Researcher: The target is a bacterial toxin: MAKVIFRQEAINDLNDIWTYTYEKWSEKQADTYYATIKITCSGIGENPTIGKEYHGINRKLLGLTSGKHIIFYQQISNERIEIVRILHERMDLENQITY

The starting nanobody, numbered sequentially along its chain, is: EVQLVESGGGLVQAGGSLRLSCAASGFTFTDYFMDWYRQAPGKQRVVVASILIGGKLRYSNSVKGRFTISRDNAKNTVYLQMNSLKPEDTAVYYCAAREFPITTGSVLRYWGQGTQVTVSS

Computed backbone of the complex, before any changes:
């Protein structure tokens, strides 16, 4: 089982998702959605190959959908997964992700 | 176990200032949202300020520009500096922490017992 670490940009993405959901709907929905995304990230550590390949952006980049967002990650080693970004499925993904 | 103890409440004239403190134990600040909530008489408890994971600050519109949330990691203490206080700021103020365990997908909340703030006109 690989350890899941978060890049600072992914932490910022999570905060923005929480804030948007809170302002749009409610604190309860924001907390629930935030928690759902985090547990999905934990599941990547158990099965790092579960995501879809995004070779057009980066050779090693995988993406896994959680709700309306895609969790972008890469395997750094056999024991470490880095969450790179968490972006809305309708965003222009090539312009949002830097290598 | 998580413990949160608020202090610094009291009676203050409108336009005045108070600084609330929340001494925390049993956890590491950087892994939690830290919040100040308030509950006015007969109203629901609502969040007024938060420190999100990673340190981003959030304020409700009713206190933005007047209240400042901060923390001192060495003292394990969260503060709420309240300036330009108004009678409508009268409430019991609660310190809270939120944890998002990655193993359960649940949200765990921890509450202090509250401190009364009364703003007289």
């Amino acid at each position: 089982m690989a350890k899941v670490i978060f890049r600072q940009e992914a932490i910022n993405d999570l905060n923005d998702i929480w804030t948007y959901t809170y302002e749009k709907w409610s604190e309860k929905q924001a907390d629930t959605y935030y928690a759902t995304i985090k547990i999905t990230c934990s599941g990547i550590g158990e099965n790092p190959t579960i995501g879809k390949e995004y070779h057009g952006i980066n050779r090693k980049l995988l993406g896994l959908t959680s709700g309306k967002h895609i969790i972008f990650y890469q395997q750094i080693s056999n024991e470490r997964i880095e969450i790179v970004r968490i972006l809305h499925e309708r965003m222009d993904l090539e312009n949002q992700i830097t290598y | 176990e998580v413990q949160l103890v608020e202090s610094g409440g009291g009676l203050v004239q409108a336009g005045g200032s108070l600084r609330l403190s929340c001494a925390a134990s049993g956890f590491t600040f950087t892994d939690y949202f830290m919040d100040w909530y308030r509950q006015a008489p007969g109203k629901q408890r609502v969040v007024v300020a938060s420190i999100l994971i990673g340190g981003k600050l959030r304020y409700s519109n009713s206190v933005k520009g007047r209240f400042t949330i901060s923390r001192d990691n060495a003292k394990n203490t969260v503060y709420l500096q309240m300036n330009s206080l108004k009678p409508e700021d009268t409430a019991v103020y609660y310190c809270a922490a939120r944890e998002f365990p990655i193993t359960t997908g649940s949200v765990l909340r921890y509450w202090g017992q509250g401190t009364q703030v009364t703003v007289s006109s």

Modeller: Every structure and outcome here is computed rather than measured.

Researcher: Binder Gly54, in CDR2, just grazes target Ile11. Can the G54P variant out-bind the starting design?

Modeller: No, it is predicted to fall short. It has no reliable pose, so contacts cannot explain why. Proline may restrict a turn that needs glycine's flexibility.

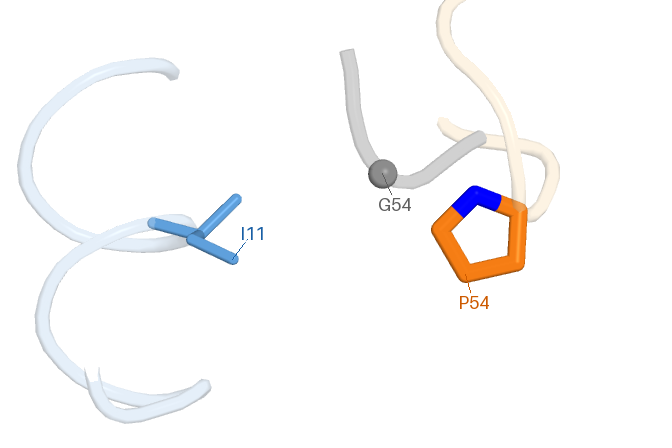
G54P is laid onto the earlier pose near target Ile11, with the old residue gray, the new one orange and the target's residues blue. These views use one predicted model apiece and draw its polar contacts as dashes; the text goes by what most predictions agree on, which may be fewer bonds.

Researcher: Binder Arg58, in CDR2, rests against target Thr19 and forms a salt bridge with Glu23. How does R58G fare?

Modeller: It fares worse in the predictions, and its placement is uncertain. Removing the side chain probably leaves this part of the target helix uncovered.

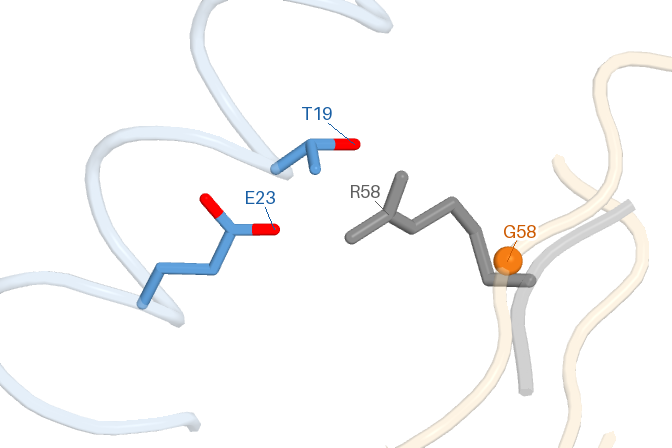
R58G is shown with target Thr19 and Glu23.

Researcher: Binder Arg98, in CDR3, forms salt bridges with target Glu27 and Asp31. Does R98K hold on as well as before?

Modeller: Yes, and it is predicted to hold even better, becoming the running best. Lys98 keeps those bridges and packs against Asp31, so a slimmer positive group may fit this acidic patch better. Elsewhere, binder Arg58 now meets target Trp18 and Tyr22, while binder Asp35 sits near the like-charged target Glu27.

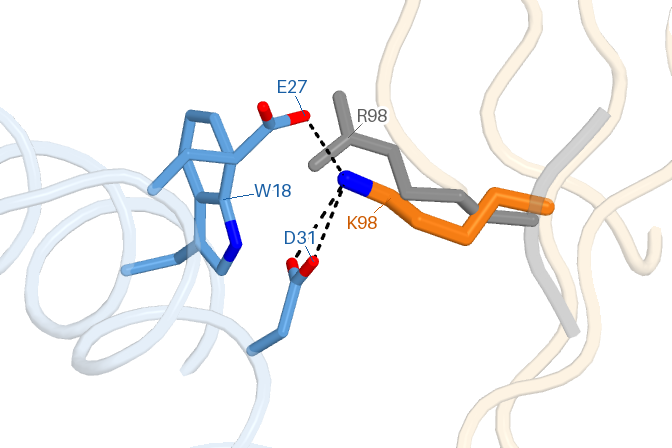
R98K is shown with target Trp18, Glu27 and Asp31.

Researcher: Binder Phe33, in CDR1, lies against target Trp18 and Tyr34. Would F33Y make binding worse or better?

Modeller: Far worse, by prediction, with no dependable pose. Tyrosine adds only a hydroxyl, which suggests this aromatic patch lacks the room or a hydrogen-bond partner for it.

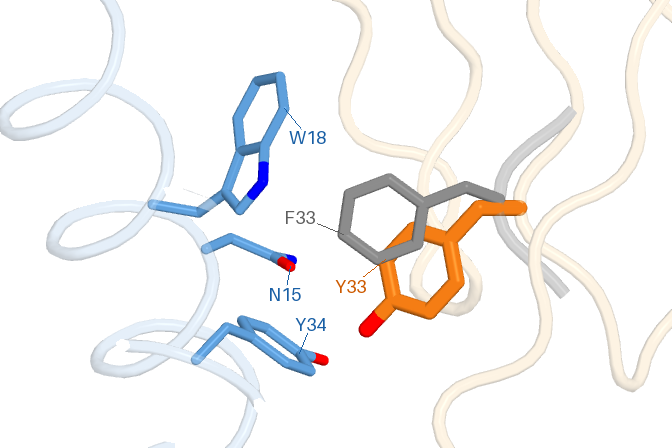
F33Y is laid onto the earlier pose beside target Asn15, Trp18 and Tyr34.

Researcher: In CDR3, binder Phe100 contacts target Asp31, Tyr34 and Ala35 and makes a backbone hydrogen bond to Lys38. Binder Ser106 brushes target Ala35. Is F100M with S106K an upgrade?

Modeller: No, it is a large predicted downgrade, without a trustworthy pose. Methionine may replace the flat ring poorly, or the added lysine may be repelled by target Lys38. Their effects cannot be separated.

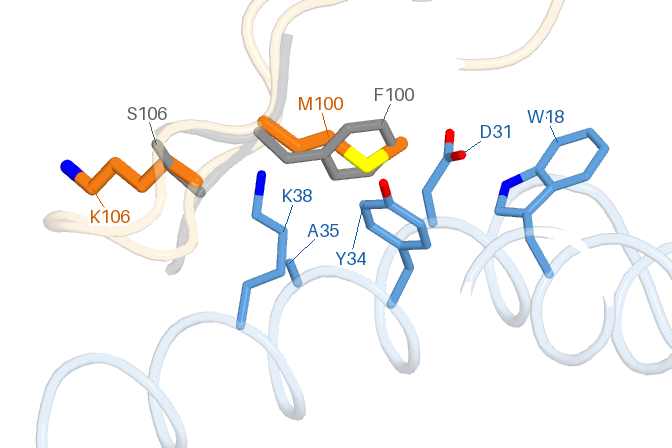
F100M and S106K are shown with target Asp31, Tyr34, Ala35 and Lys38.

Researcher: Binder Phe33 touches target Trp18 and Tyr34, and binder Arg109, in CDR3, pairs with target Asp31. Can F33R with R109D out-bind the running best?

Modeller: No, it is predicted to fall far short, and its position is unresolved. Either swap could be responsible: one puts a charge against aromatic rings, and the other points an acid toward an acid.

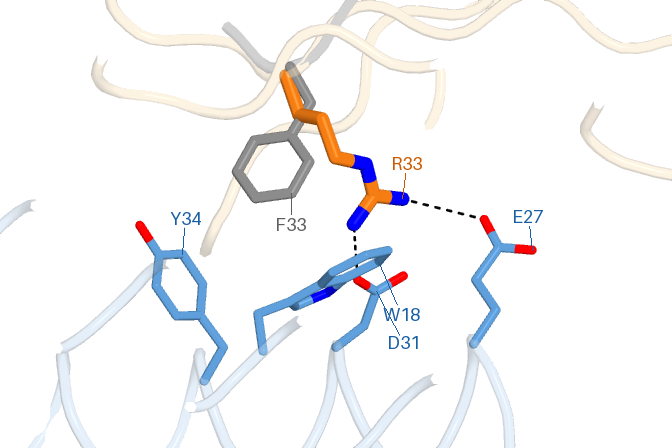
F33R is shown with target Trp18, Glu27, Asp31 and Tyr34.

Researcher: How does R109W fare, replacing only the binder's Arg109 and its salt bridge to target Asp31?

Modeller: It is predicted to fare worse. Trp109 leans on target Glu27, but the bridge is gone. The binder's framework also loses packing, Tyr37 with target Glu27 and Val47 with target Tyr22. Bulk seems a poor substitute for positive charge here.

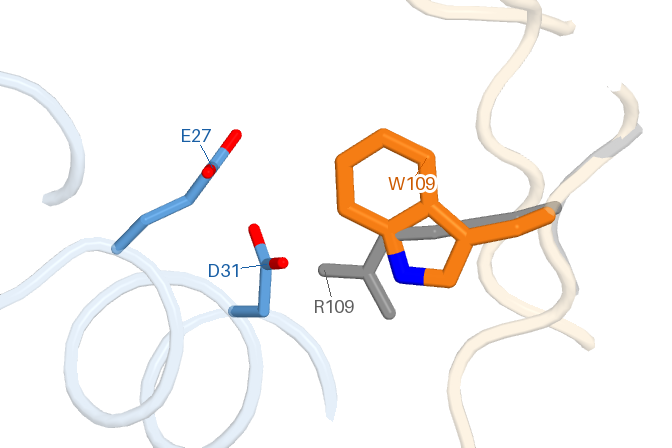
R109W is shown with target Glu27 and Asp31.

Researcher: In CDR2, binder Lys56 touches target Asn15 and forms a salt bridge with Asp16, while binder Arg58 lies against target Trp18 and Tyr22. Does K56P with R58N hold on as well?

Modeller: Yes, and its predicted hold is far better, so both swaps join R98K in the running best. Pro56 still touches Asn15 but loses the bridge, and Asn58 meets the same rings. These contacts do not explain the gain. A compact residue at 58 or a stiffer loop might help, but neither swap is tested alone.

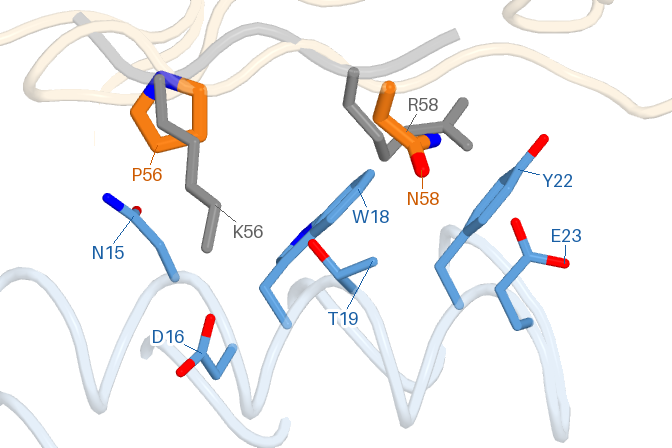
K56P and R58N are shown with target Asn15, Asp16, Trp18 and Tyr22.

Researcher: Binder Asn58 now sits against target Trp18 and Tyr22. Would N58G make binding worse or better?

Modeller: Far worse, as modelled, with no convincing placement. Glycine loses to both arginine and asparagine here, suggesting that the position needs a side chain for packing or for steadying the backbone.

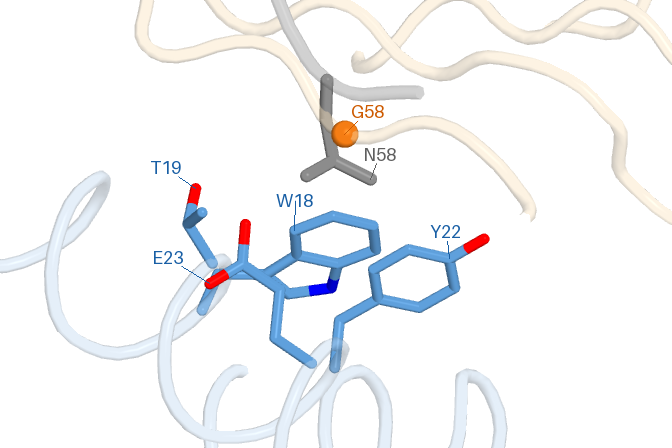
N58G is shown with target Trp18, Thr19, Tyr22 and Glu23.

Researcher: Binder Asp35, in CDR1, is near target Glu27. Binder Ile102, in CDR3, contacts target Val4, Phe6, Lys38 and Ser42. Is D35N with I102D an upgrade?

Modeller: No, it is a predicted sideways move, and neither swap is kept. Asn35 has no stable target contact, while Asp102 forms a salt bridge with Lys38. More favorable charges may offset the lost hydrophobic packing.

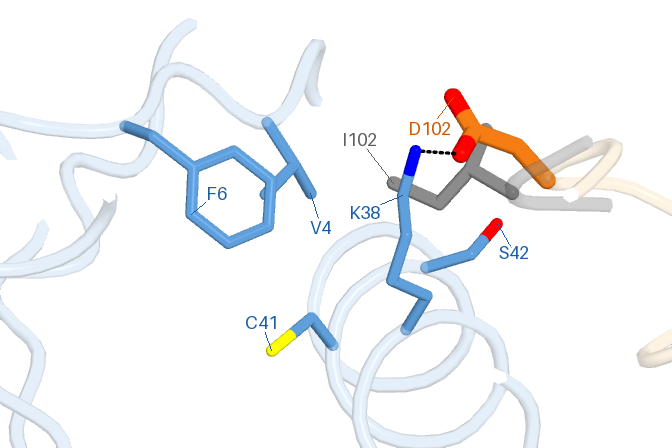
I102D is shown with target Val4, Phe6, Lys38 and Ser42.

Researcher: Binder Pro56 touches target Asn15, and binder Ile102 still covers target Val4, Phe6, Lys38 and Ser42. Can P56K with I102V out-bind the running best?

Modeller: Yes, the predictions say it can, and it becomes the running best. Lys56 regains the salt bridge to target Asp16 and lies along Asn15 and Thr19. Val102 keeps only the Lys38 and Ser42 contacts. The restored bridge may drive the gain, though valine could contribute. Proline at 56 is evidently dispensable in this combination.

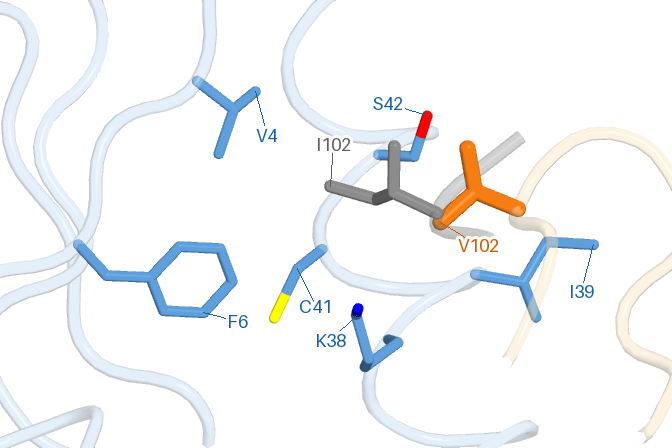
I102V is shown with target Val4, Phe6, Lys38 and Ser42.

Researcher: With binder Lys56 on target Asn15, Asp16 and Thr19, and binder Val102 on target Lys38 and Ser42, does K56Y with V102T hold on as well?

Modeller: No, it is expected to hold far less well, and no clear pose emerges. Tyrosine cannot supply the salt bridge, and threonine makes a packing side chain more polar. Either could account for the drop.

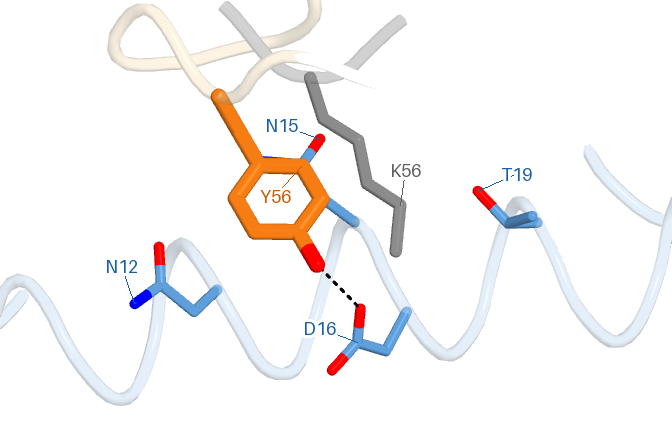
K56Y is shown with target Asn12, Asn15, Asp16 and Thr19.

Researcher: Binder Phe33 still rests on target Trp18 and Tyr34. Would F33I make binding worse or better?

Modeller: Far worse, in the predictions. Ile33 only skims Trp18 and loses Tyr34. It is hydrophobic, but its shorter, branched shape probably cannot span both rings.

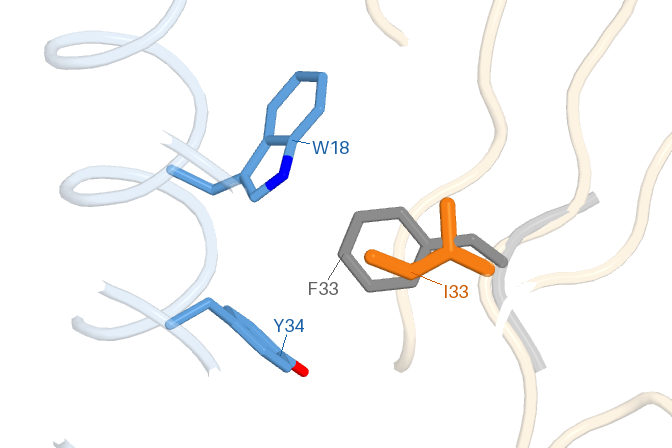
F33I is shown with target Trp18 and Tyr34.

Researcher: Binder Asn58 contacts target Trp18 and Tyr22, while binder Gly105, in CDR3, lightly brushes target Ala35 and Ile39. Is N58P with G105A an upgrade?

Modeller: No, it is a large computed downgrade. Ala105 keeps the same faint contacts, but Pro58 makes no lasting one. Binder Lys56 loses target Asp16 and Thr19, and binder Val102 loses target Lys38. Proline may distort the CDR2 strand and shift the binder, although alanine's part is unknown.

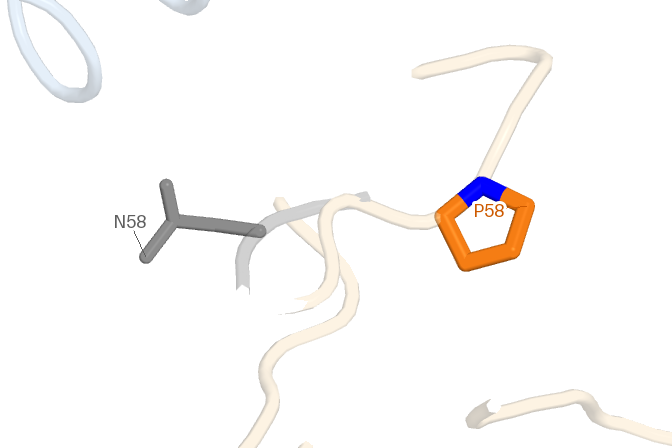
N58P is shown with the old binder laid onto the new pose and no target residue close enough to draw.

Researcher: Binder Asn58 meets target Trp18 and Tyr22, and binder Arg109 now bridges to target Glu27 and Asp31. How does N58Y with R109Y fare?

Modeller: It fares far worse, as predicted. Tyr58 covers target Trp18, Thr19 and Tyr22, while Tyr109 trades the salt bridges for packing and a hydrogen bond with Asp31. Binder Val47 loses target Glu27, and binder Lys56 loses target Thr19. The missing charge is a plausible cause, consistent with R109W, but bulk at 58 may also matter.

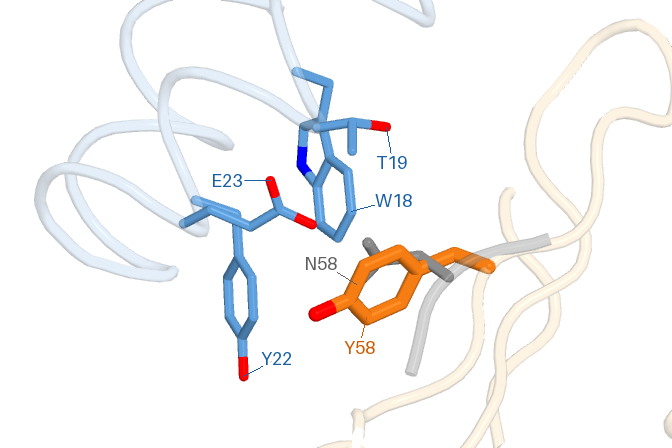
N58Y is shown with target Trp18, Thr19, Tyr22 and Glu23.

Researcher: Does F33L, replacing the binder's ring against target Trp18 and Tyr34, hold on as well as before?

Modeller: No, its modelled hold is far weaker. Leu33 hardly reaches Trp18 and misses Tyr34, and binder Lys56 loses target Thr19. Alongside F33I and F33Y, this suggests a need for a flat ring without a polar tip.

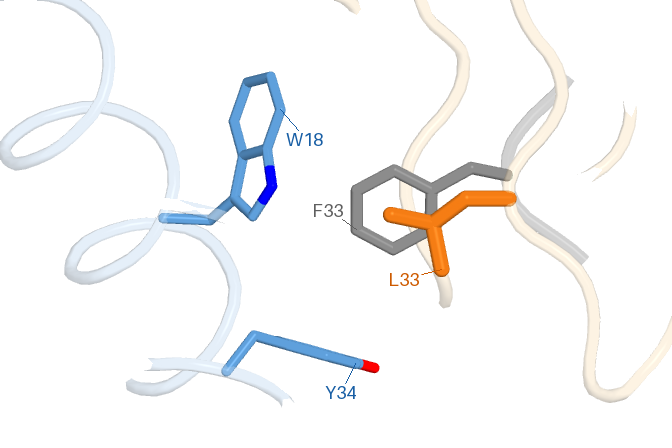
F33L is shown with target Trp18 and Tyr34.

Researcher: Which variant ranks highest overall?

Modeller: The one carrying R58N, R98K and I102V, with position 56 back at lysine. It is predicted to bind far better than the start, with a confidently modelled interface: EVQLVESGGGLVQAGGSLRLSCAASGFTFTDYFMDWYRQAPGKQRVVVASILIGGKLNYSNSVKGRFTISRDNAKNTVYLQMNSLKPEDTAVYYCAAKEFPVTTGSVLRYWGQGTQVTVSS

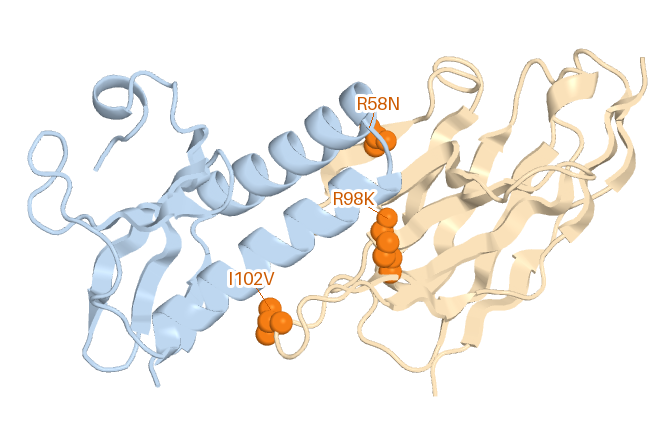
The final complex shows the target in pale blue and the binder in pale orange, with side chains that differ from the start as orange spheres.

Researcher: What does this target want from a binder?

Modeller: The predictions favor a closely fitted aromatic center flanked by positive charges. Binder Phe33 covers target Trp18 and Tyr34, and compact binder Asn58 meets target Trp18 and Tyr22. Binder Lys98 and Arg109 pair with target Glu27 and Asp31, and binder Lys56 with target Asp16, though that bridge is not essential.

Binder Phe100 adds a ring against target Asp31, Tyr34 and Ala35. Binder position 102 seems more tolerant, with valine against target Lys38 and Ser42, but both positions are changed only in paired swaps. Binder Tyr37, Val47, Leu52, Ile53 and Val107 supply further contacts whose importance is untested.

The predictions disfavor tyrosine or branched aliphatic residues at binder position 33, proline at 54, glycine at 58 and losing the positive charge at 109. Proline or tyrosine at 58 also looks risky, on the weaker evidence of paired swaps.